# Swapping side chains on a nanobody against a Thermoproteus protein

The target is UPF0248 protein B7L68_05985 from Thermoproteus, or possibly one domain of it.

Target sequence: MGHTPRSSGRSSARGRLLRPDAGTSVNPIRGILNKLRWTGQRGSIVYVNRGSPGDLAEISTEELAEIGHGGFTTKSGAYIPYHRVVEIRDGEGKVLLKRRR

The binder is a 126-residue nanobody, numbered sequentially along its chain rather than by an antibody scheme.

Starting sequence: EVQLVESGGGLVQPGGSLRLSCAASGRTLSSYAVAWFRQAPGQEREFVAGIFALSGITLYADSVRGRFTNSRDNSKNTLYLQMNSLRAEDTAVYYCAAGPFSGVVPVSDISSFDYWGQGTLVTVSS

Modelled complex:
């Protein structure tokens, strides 16, 4: 349980300051999914799924269980890493993220 | 509660084209995953093309990619399959299918679909 704020008295106020993205491992998809869940929106996630036609699959954000650092789990127990995600839409169908496959 | 009726099948020469229609009634297809499957004699029903329920992205089996185009006209509650460059191995009964999205898996999974049409026969032969 690391002490998240390393504020040894100096407040390099967190987010604003370390803009060099000290977390090169930070994935914006995590933020998008957390926002959708906390706002109660029913969005969709399309991701690469080898073996499926077109190698794609779709789930509703209602099927999210844990939104982790490198990926998310579904209620059925599957783990999907963020690098497989191709598209995210919000509950109104607006594209929030889209990548080439 | 959803009824599906396919039409447009027939006899066509290799290299020819055919357009299948699937008219839905009872409920609008706009919130359903929809797909075409086909079954040749003595074989299992196989996925041809599908449309995801939420994103609307269309997927194709490798054997038809680039030759078939799947589309949906929500105002007519109808699913279409445009089949070009037809080959003998495309001969099959073609089925339209619809399933409510429940957070289950790819449109290629036959178990995702609760509603099926009766099928329309496509024969590709010289």
């Amino acid at each position: 349980m690391g002490h998240t704020p390393r504020s040894s008295g100096r407040s390099s106020a967190r987010g604003r300051l370390l803009r060099p993205d000290a977390g090169t491992s930070v994935n914006p998809i995590r933020g998008i999914l957390n926002k959708l869940r906390w706002t109660g929106q029913r969005g969709s996630i399309v991701y690469v799924n080898r073996g499926s036609p077109g190698d794609l699959a779709e789930i509703s954000t209602e099927e999210l269980a844990e939104i982790g650092h490198g990926g998310f789990t579904t209620k059925s127990g599957a783990y999907i890493p963020y690098h497989r995600v191709v598209e995210i839409r919000d509950g109104e169908g607006k594209v929030l993220l889209k990548r080439r496959r | 509660e959803v009824q599906l009726v396919e039409s447009g099948g027939g006899l066509v020469q290799p290299g020819g084209s055919l357009r299948l229609s699937c008219a839905a009634s009872g409920r609008t297809l706009s919130s359903y995953a929809v797909a075409w499957f086909r079954q040749a004699p003595g074989q299992e029903r196989e996925f041809v093309a599908g449309i995801f329920a939420l994103s609307g992205i269309t997927l194709y089996a490798d054997s038809v990619r680039g030759r078939f185009t799947n589309s949906r006209d929500n105002s007519k509650n109808t699913l279409y399959l445009q089949m070009n460059s037809l080959r003998a191995e495309d001969t099959a009964v073609y089925y339209c299918a619809a399933g409510p999205f429940s957070g289950v898996v790819p449109v290629s999974d036959i178990s995702s679909f609760d509603y099926w049409g009766q099928g329309t026969l496509v024969t590709v032969s010289s």

The site spans the target strand from L56 to S60, the strand carrying S44 and V46, and the loop around P53. Every structure and binding outcome here comes from computation, not experiment. Each trial is compared with the baseline, the best design so far, and only swaps that improve on it are kept.

## Trial 1: L54->V/S55->Q

Does L54->V/S55->Q, in CDR2, weaken binding?

Prediction: Yes, severely. In the baseline, L54 rests against target S44, E58 and S60, and both binder residues hydrogen-bond to E58. The variant has no reliable pose. A shorter side chain beside a longer one may upset this fit, but their effects cannot be separated.

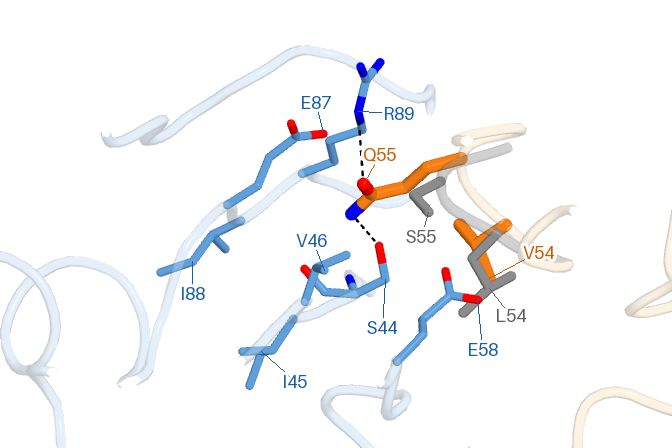
L54->V/S55->Q near target S44, V46 and E58, with old side chains gray, new ones orange and target residues blue. Here and below, any dashes link polar atoms that lie close in one sampled model; the text follows the consensus of the predictions, so the two can differ.

## Trial 2: L59->G

After L59->G in CDR2, how well does the nanobody bind?

Prediction: Probably far less well. Leucine lies against target P53 and L56, whereas glycine yields no dependable placement. Removing the side chain likely strips a useful nonpolar contact and may loosen the binder's backbone.

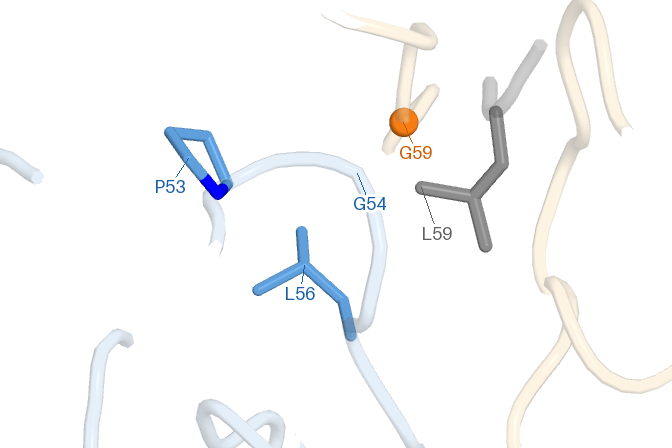
L59->G with target P53, G54 and L56.

## Trial 3: P106->V

Is binding compromised by P106->V in CDR3?

Prediction: No, it is strengthened. Proline only grazes target N49 and S52, while valine settles against A57. That nonpolar pairing, or release from proline's rigid ring, may outweigh the contacts that binder F47 and S108 lose with target P53. V106 joins the baseline.

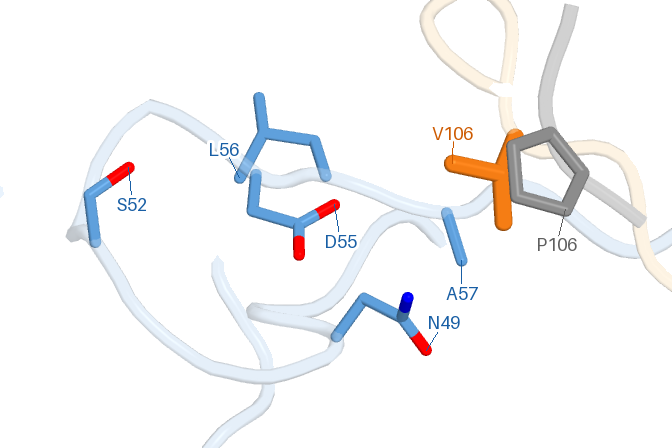
P106->V with target N49, S52 and A57.

## Trial 4: L54->I

Does L54->I in CDR2 weaken binding?

Prediction: Yes, it does. Isoleucine keeps leucine's contacts with target S44, E58 and S60, including the backbone hydrogen bond to E58. Binder F101 loses touch with target R42, but the contacts offer no clear explanation. Branching closer to the backbone may suit this loop less well.

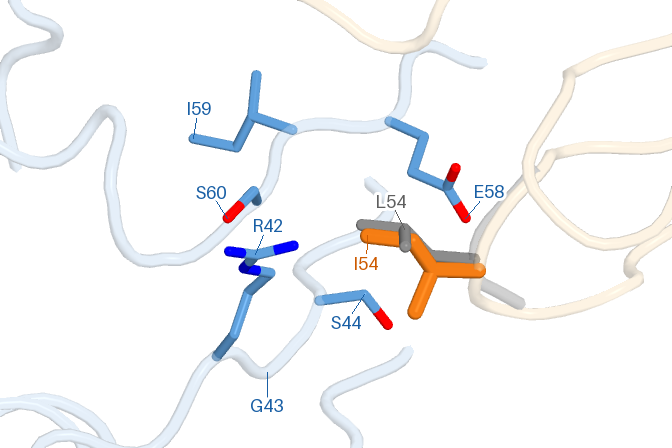
L54->I with target S44, E58 and S60.

## Trial 5: L59->Y

How well does the nanobody bind with L59->Y in CDR2?

Prediction: Probably much less well. Tyrosine meets target L56, as leucine does. Elsewhere, binder V106 trades target A57 for N49, F52 reaches target V46, and S108 hydrogen-bonds to target D55. The bulky ring may nudge the binder into a poorer fit despite these additions.

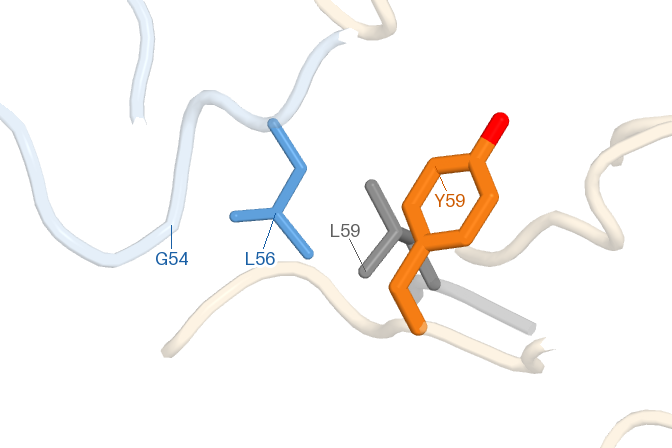
L59->Y with target G54 and L56.

## Trial 6: V106->T

Does V106->T in CDR3 compromise binding?

Prediction: Yes, binding is compromised. Valine sits against target A57, but threonine merely brushes it and nearby residues. The two are similar in shape, so a hydroxyl is probably a poorer partner than a methyl for this nonpolar spot.

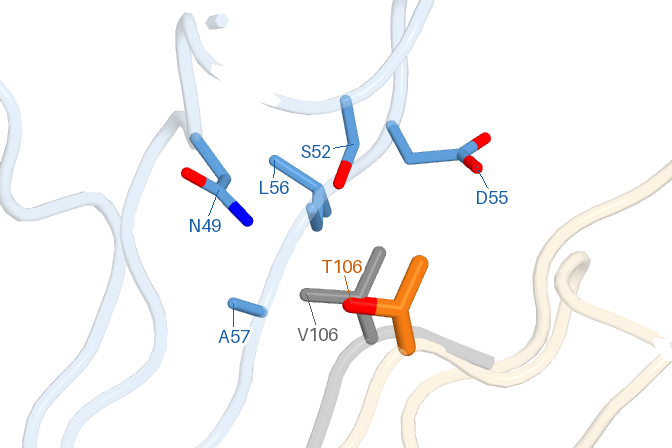
V106->T with target N49, L56 and A57.

## Trial 7: S55->N/V104->Y

Does pairing CDR2 and CDR3 swaps in S55->N/V104->Y weaken binding?

Prediction: Yes, greatly. In the baseline, S55 hydrogen-bonds to target E58 and V104 touches target I59. The variant cannot be placed with confidence. Both replacements are larger, and either could crowd the target strand.

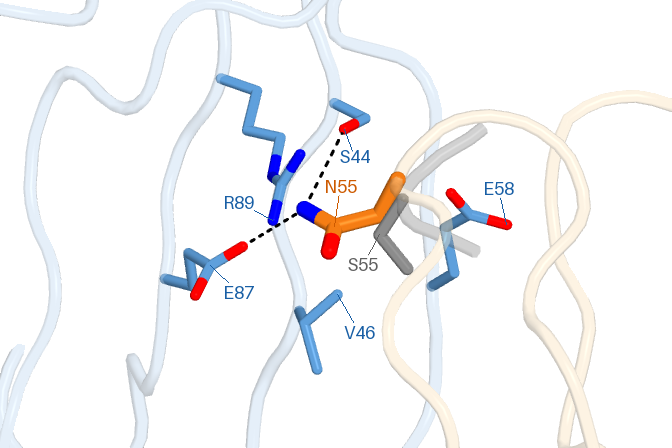
S55->N with target S44, V46 and E58.

## Trial 8: S55->E

After S55->E in CDR2, how well does the nanobody bind?

Prediction: Probably far less well. Serine bonds to target E58 through both backbone and side chain, while glutamate gives no trustworthy pose. It lacks the hydroxyl donor and brings a like charge toward E58. Charge cannot explain the earlier variants with neutral replacements, so serine's small size and hydroxyl are the likelier common thread.

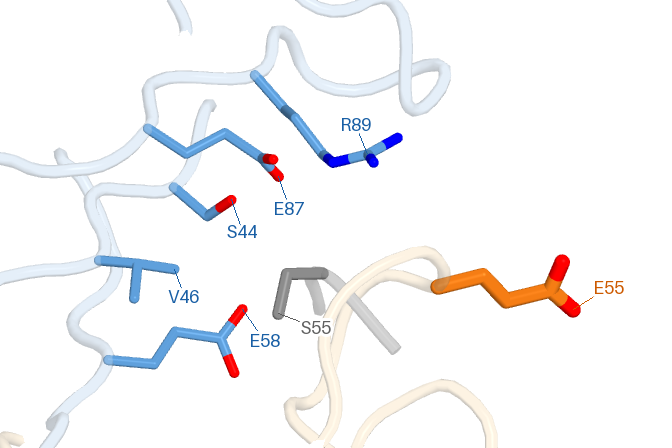
S55->E with target E58, E87 and R89.

## Trial 9: F52->I

Is binding compromised by F52->I in CDR2?

Prediction: Yes, heavily. Phenylalanine covers target L56, A57 and E58; isoleucine gives up A57 and picks up V46. Binder S55 loses its side-chain bond to E58, while L54 loses target S60 and I57 shifts from target V46 to L56. Binder F101 gains target S44 and E58, but a branched side chain seems unable to seat CDR2 as the flat ring does.

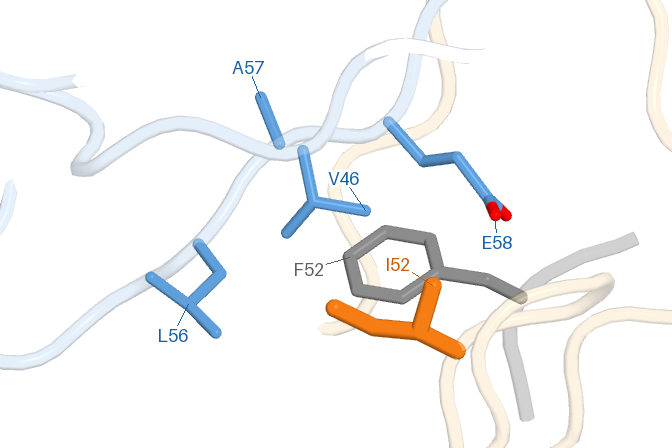
F52->I with target V46, L56, A57 and E58.

## Trial 10: F101->Y

Does F101->Y in CDR3 weaken binding?

Prediction: No, binding looks unaffected. Both rings lean on target R42, and tyrosine adds a hydrogen bond to it. That bond may only replace one with water, bringing little net gain. The baseline keeps F101.

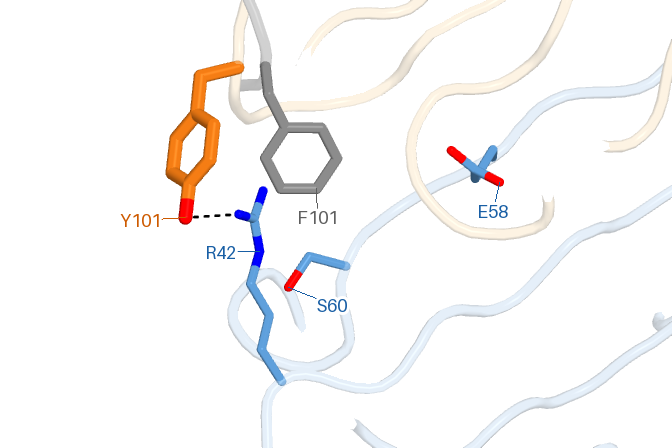
F101->Y with target R42, E58 and S60.

## Trial 11: L54->Q/L59->V

With L54->Q/L59->V in CDR2, how well does the nanobody bind?

Prediction: Probably less well than before. Glutamine retains target S44 and E58, including the backbone bond, but loses S60. Valine touches target G54 instead of L56, and binder F101 gains target E58 and I59. Either leucine's lost nonpolar contact could account for the decline.

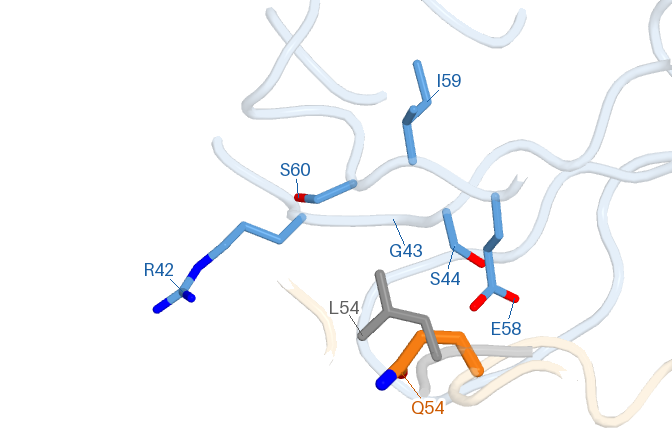
L54->Q with target S44, E58 and S60.

## Trial 12: F52->Q

Does F52->Q in CDR2 compromise binding?

Prediction: Yes, badly. Glutamine still touches target E58 and hydrogen-bonds to the backbone of L56, but loses the ring's packing against L56 and A57. Binder F101 gains target E58 and I59, and S108 bonds to target D55. These additions apparently cannot replace a broad nonpolar face.

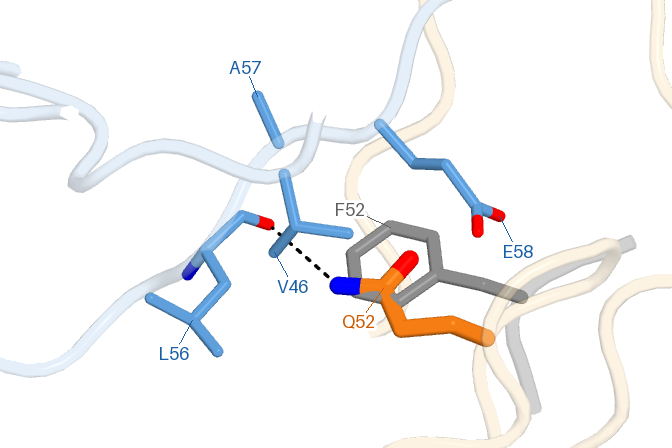
F52->Q with target L56, A57 and E58.

## Trial 13: S55->D/V106->G

Does S55->D/V106->G, spanning CDR2 and CDR3, weaken binding?

Prediction: Yes, sharply. No credible pose emerges. Aspartate removes the serine hydroxyl that bonds to target E58, and glycine removes the side chain that meets target A57. Either loss could be responsible.

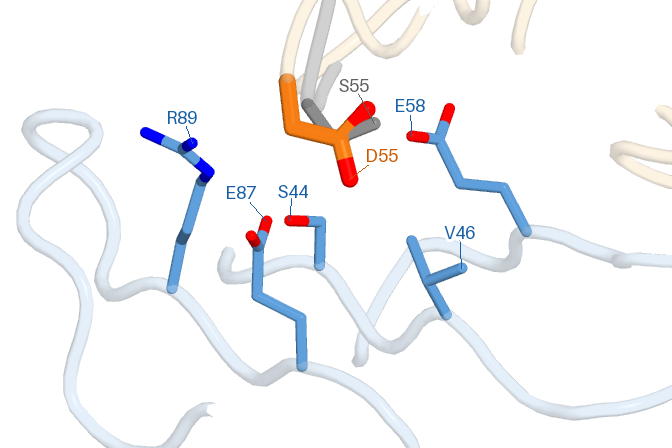
S55->D, with the variant laid onto the earlier design's pose, near target S44, V46 and E58.

## Trial 14: L54->R/I57->N

After L54->R/I57->N in CDR2, how well does the nanobody bind?

Prediction: Probably much less well. In the baseline, L54 lies across target S44, E58 and S60, and I57 meets target V46. The variant's position is unresolved. Arginine could in principle pair with E58, but both swaps make nonpolar contact points polar, and neither can be blamed alone.

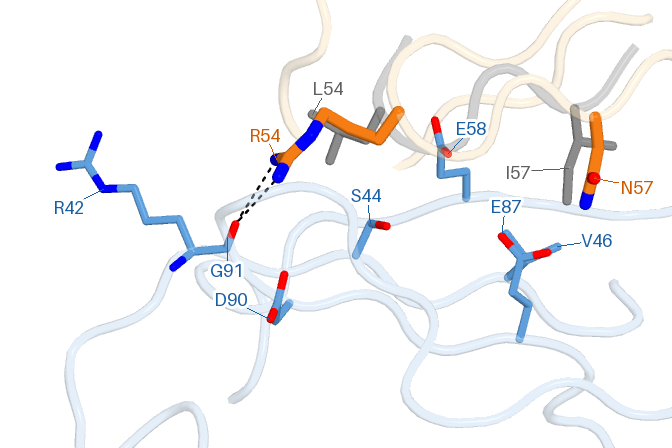
L54->R/I57->N with target S44, V46 and E58.

## Trial 15: F101->S/G103->R

Is binding compromised by F101->S/G103->R in CDR3?

Prediction: No, it is strengthened. F101 rests on target R42 and G103 skims target E58, I59 and E63, yet neither replacement holds a steady contact. Binder V105 takes over from V104 against target I59. The loop may settle better, or arginine may complement the nearby glutamates, but the contacts do not establish why, and neither swap earns individual credit. Both enter the baseline.

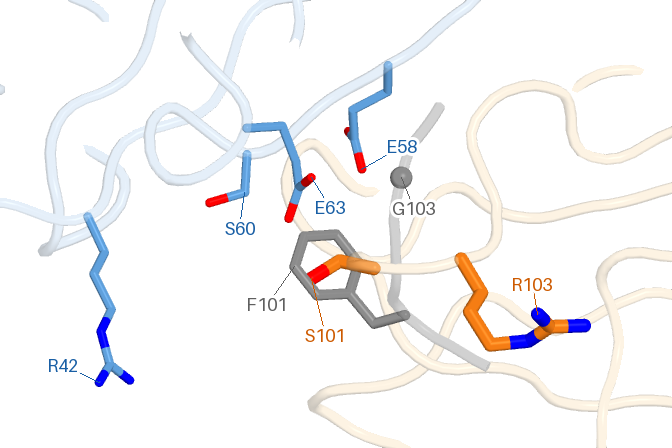
F101->S/G103->R with target R42, E58, S60 and E63.

## Trial 16: F52->R

Does F52->R in CDR2 weaken binding?

Prediction: Yes, drastically. The ring's contacts with target L56, A57 and E58 give way to an uncertain pose. Although E58 offers an opposite charge, flexible, charged arginine seems a poor match for the nonpolar surface beside it.

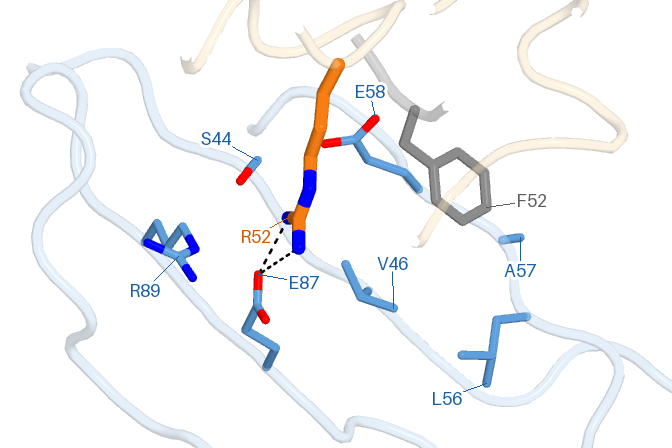
F52->R with target L56, A57 and E58.

## Trial 17: F52->H

After F52->H in CDR2, how well does the nanobody bind?

Prediction: Probably far less well. Histidine keeps target A57 and E58 but loses L56. Its ring is flat but smaller and more polar, suggesting that phenylalanine's size and nonpolar character matter along with its shape.

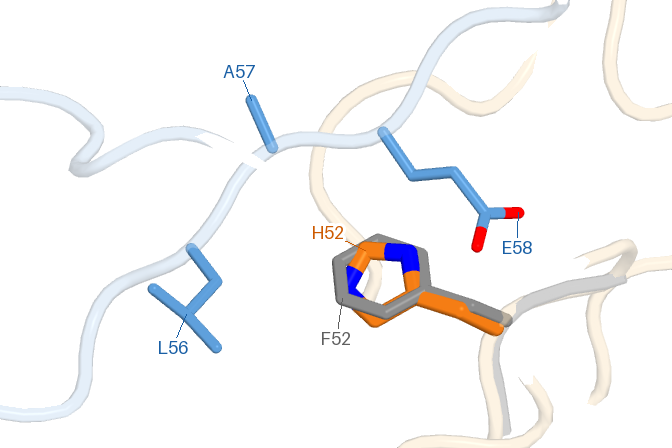
F52->H with target L56, A57 and E58.

## The resulting design

The best design carries F101->S/G103->R/P106->V. It is predicted to bind far better than the start, with a confidently modelled interface.

Final sequence: EVQLVESGGGLVQPGGSLRLSCAASGRTLSSYAVAWFRQAPGQEREFVAGIFALSGITLYADSVRGRFTNSRDNSKNTLYLQMNSLRAEDTAVYYCAAGPSSRVVVVSDISSFDYWGQGTLVTVSS

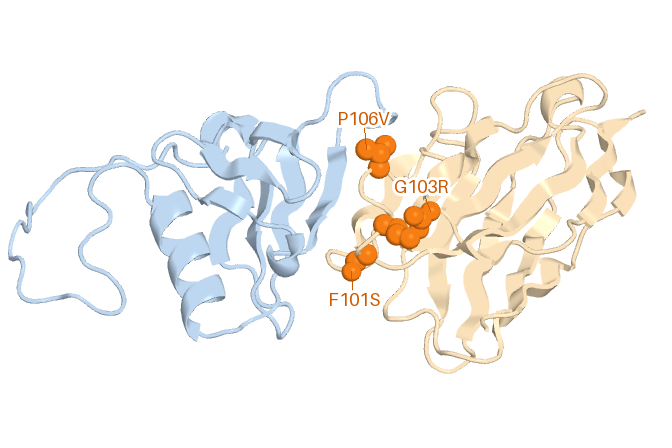
The whole final complex, with the target pale blue, the binder pale orange and side chains that differ from the start as orange spheres.

## What this target wants

The predictions favor a CDR2 fitted closely around target E58, with hydrogen bonds from the backbones of binder A53, L54 and S55. They favor a large nonpolar ring at binder position 52, leucine at 54, serine's small hydroxyl at 55, and a medium-sized nonpolar residue such as leucine at 59, against target L56. Binder I57 meets target V46, though it is never swapped alone.

In CDR3, valine is preferred at 106 over proline or threonine, and S101 with R103 is favored as a pair. In the final model, binder V105 touches target I59 and forms a backbone-to-backbone hydrogen bond with E58, while binder F47, in the framework, and S108 flank target P53.

The predictions argue against polar or branched replacements for binder F52, larger or acidic residues at 55, glycine or tyrosine at 59, and even isoleucine at 54. They also caution against trading a close nonpolar fit for an extra hydrogen bond.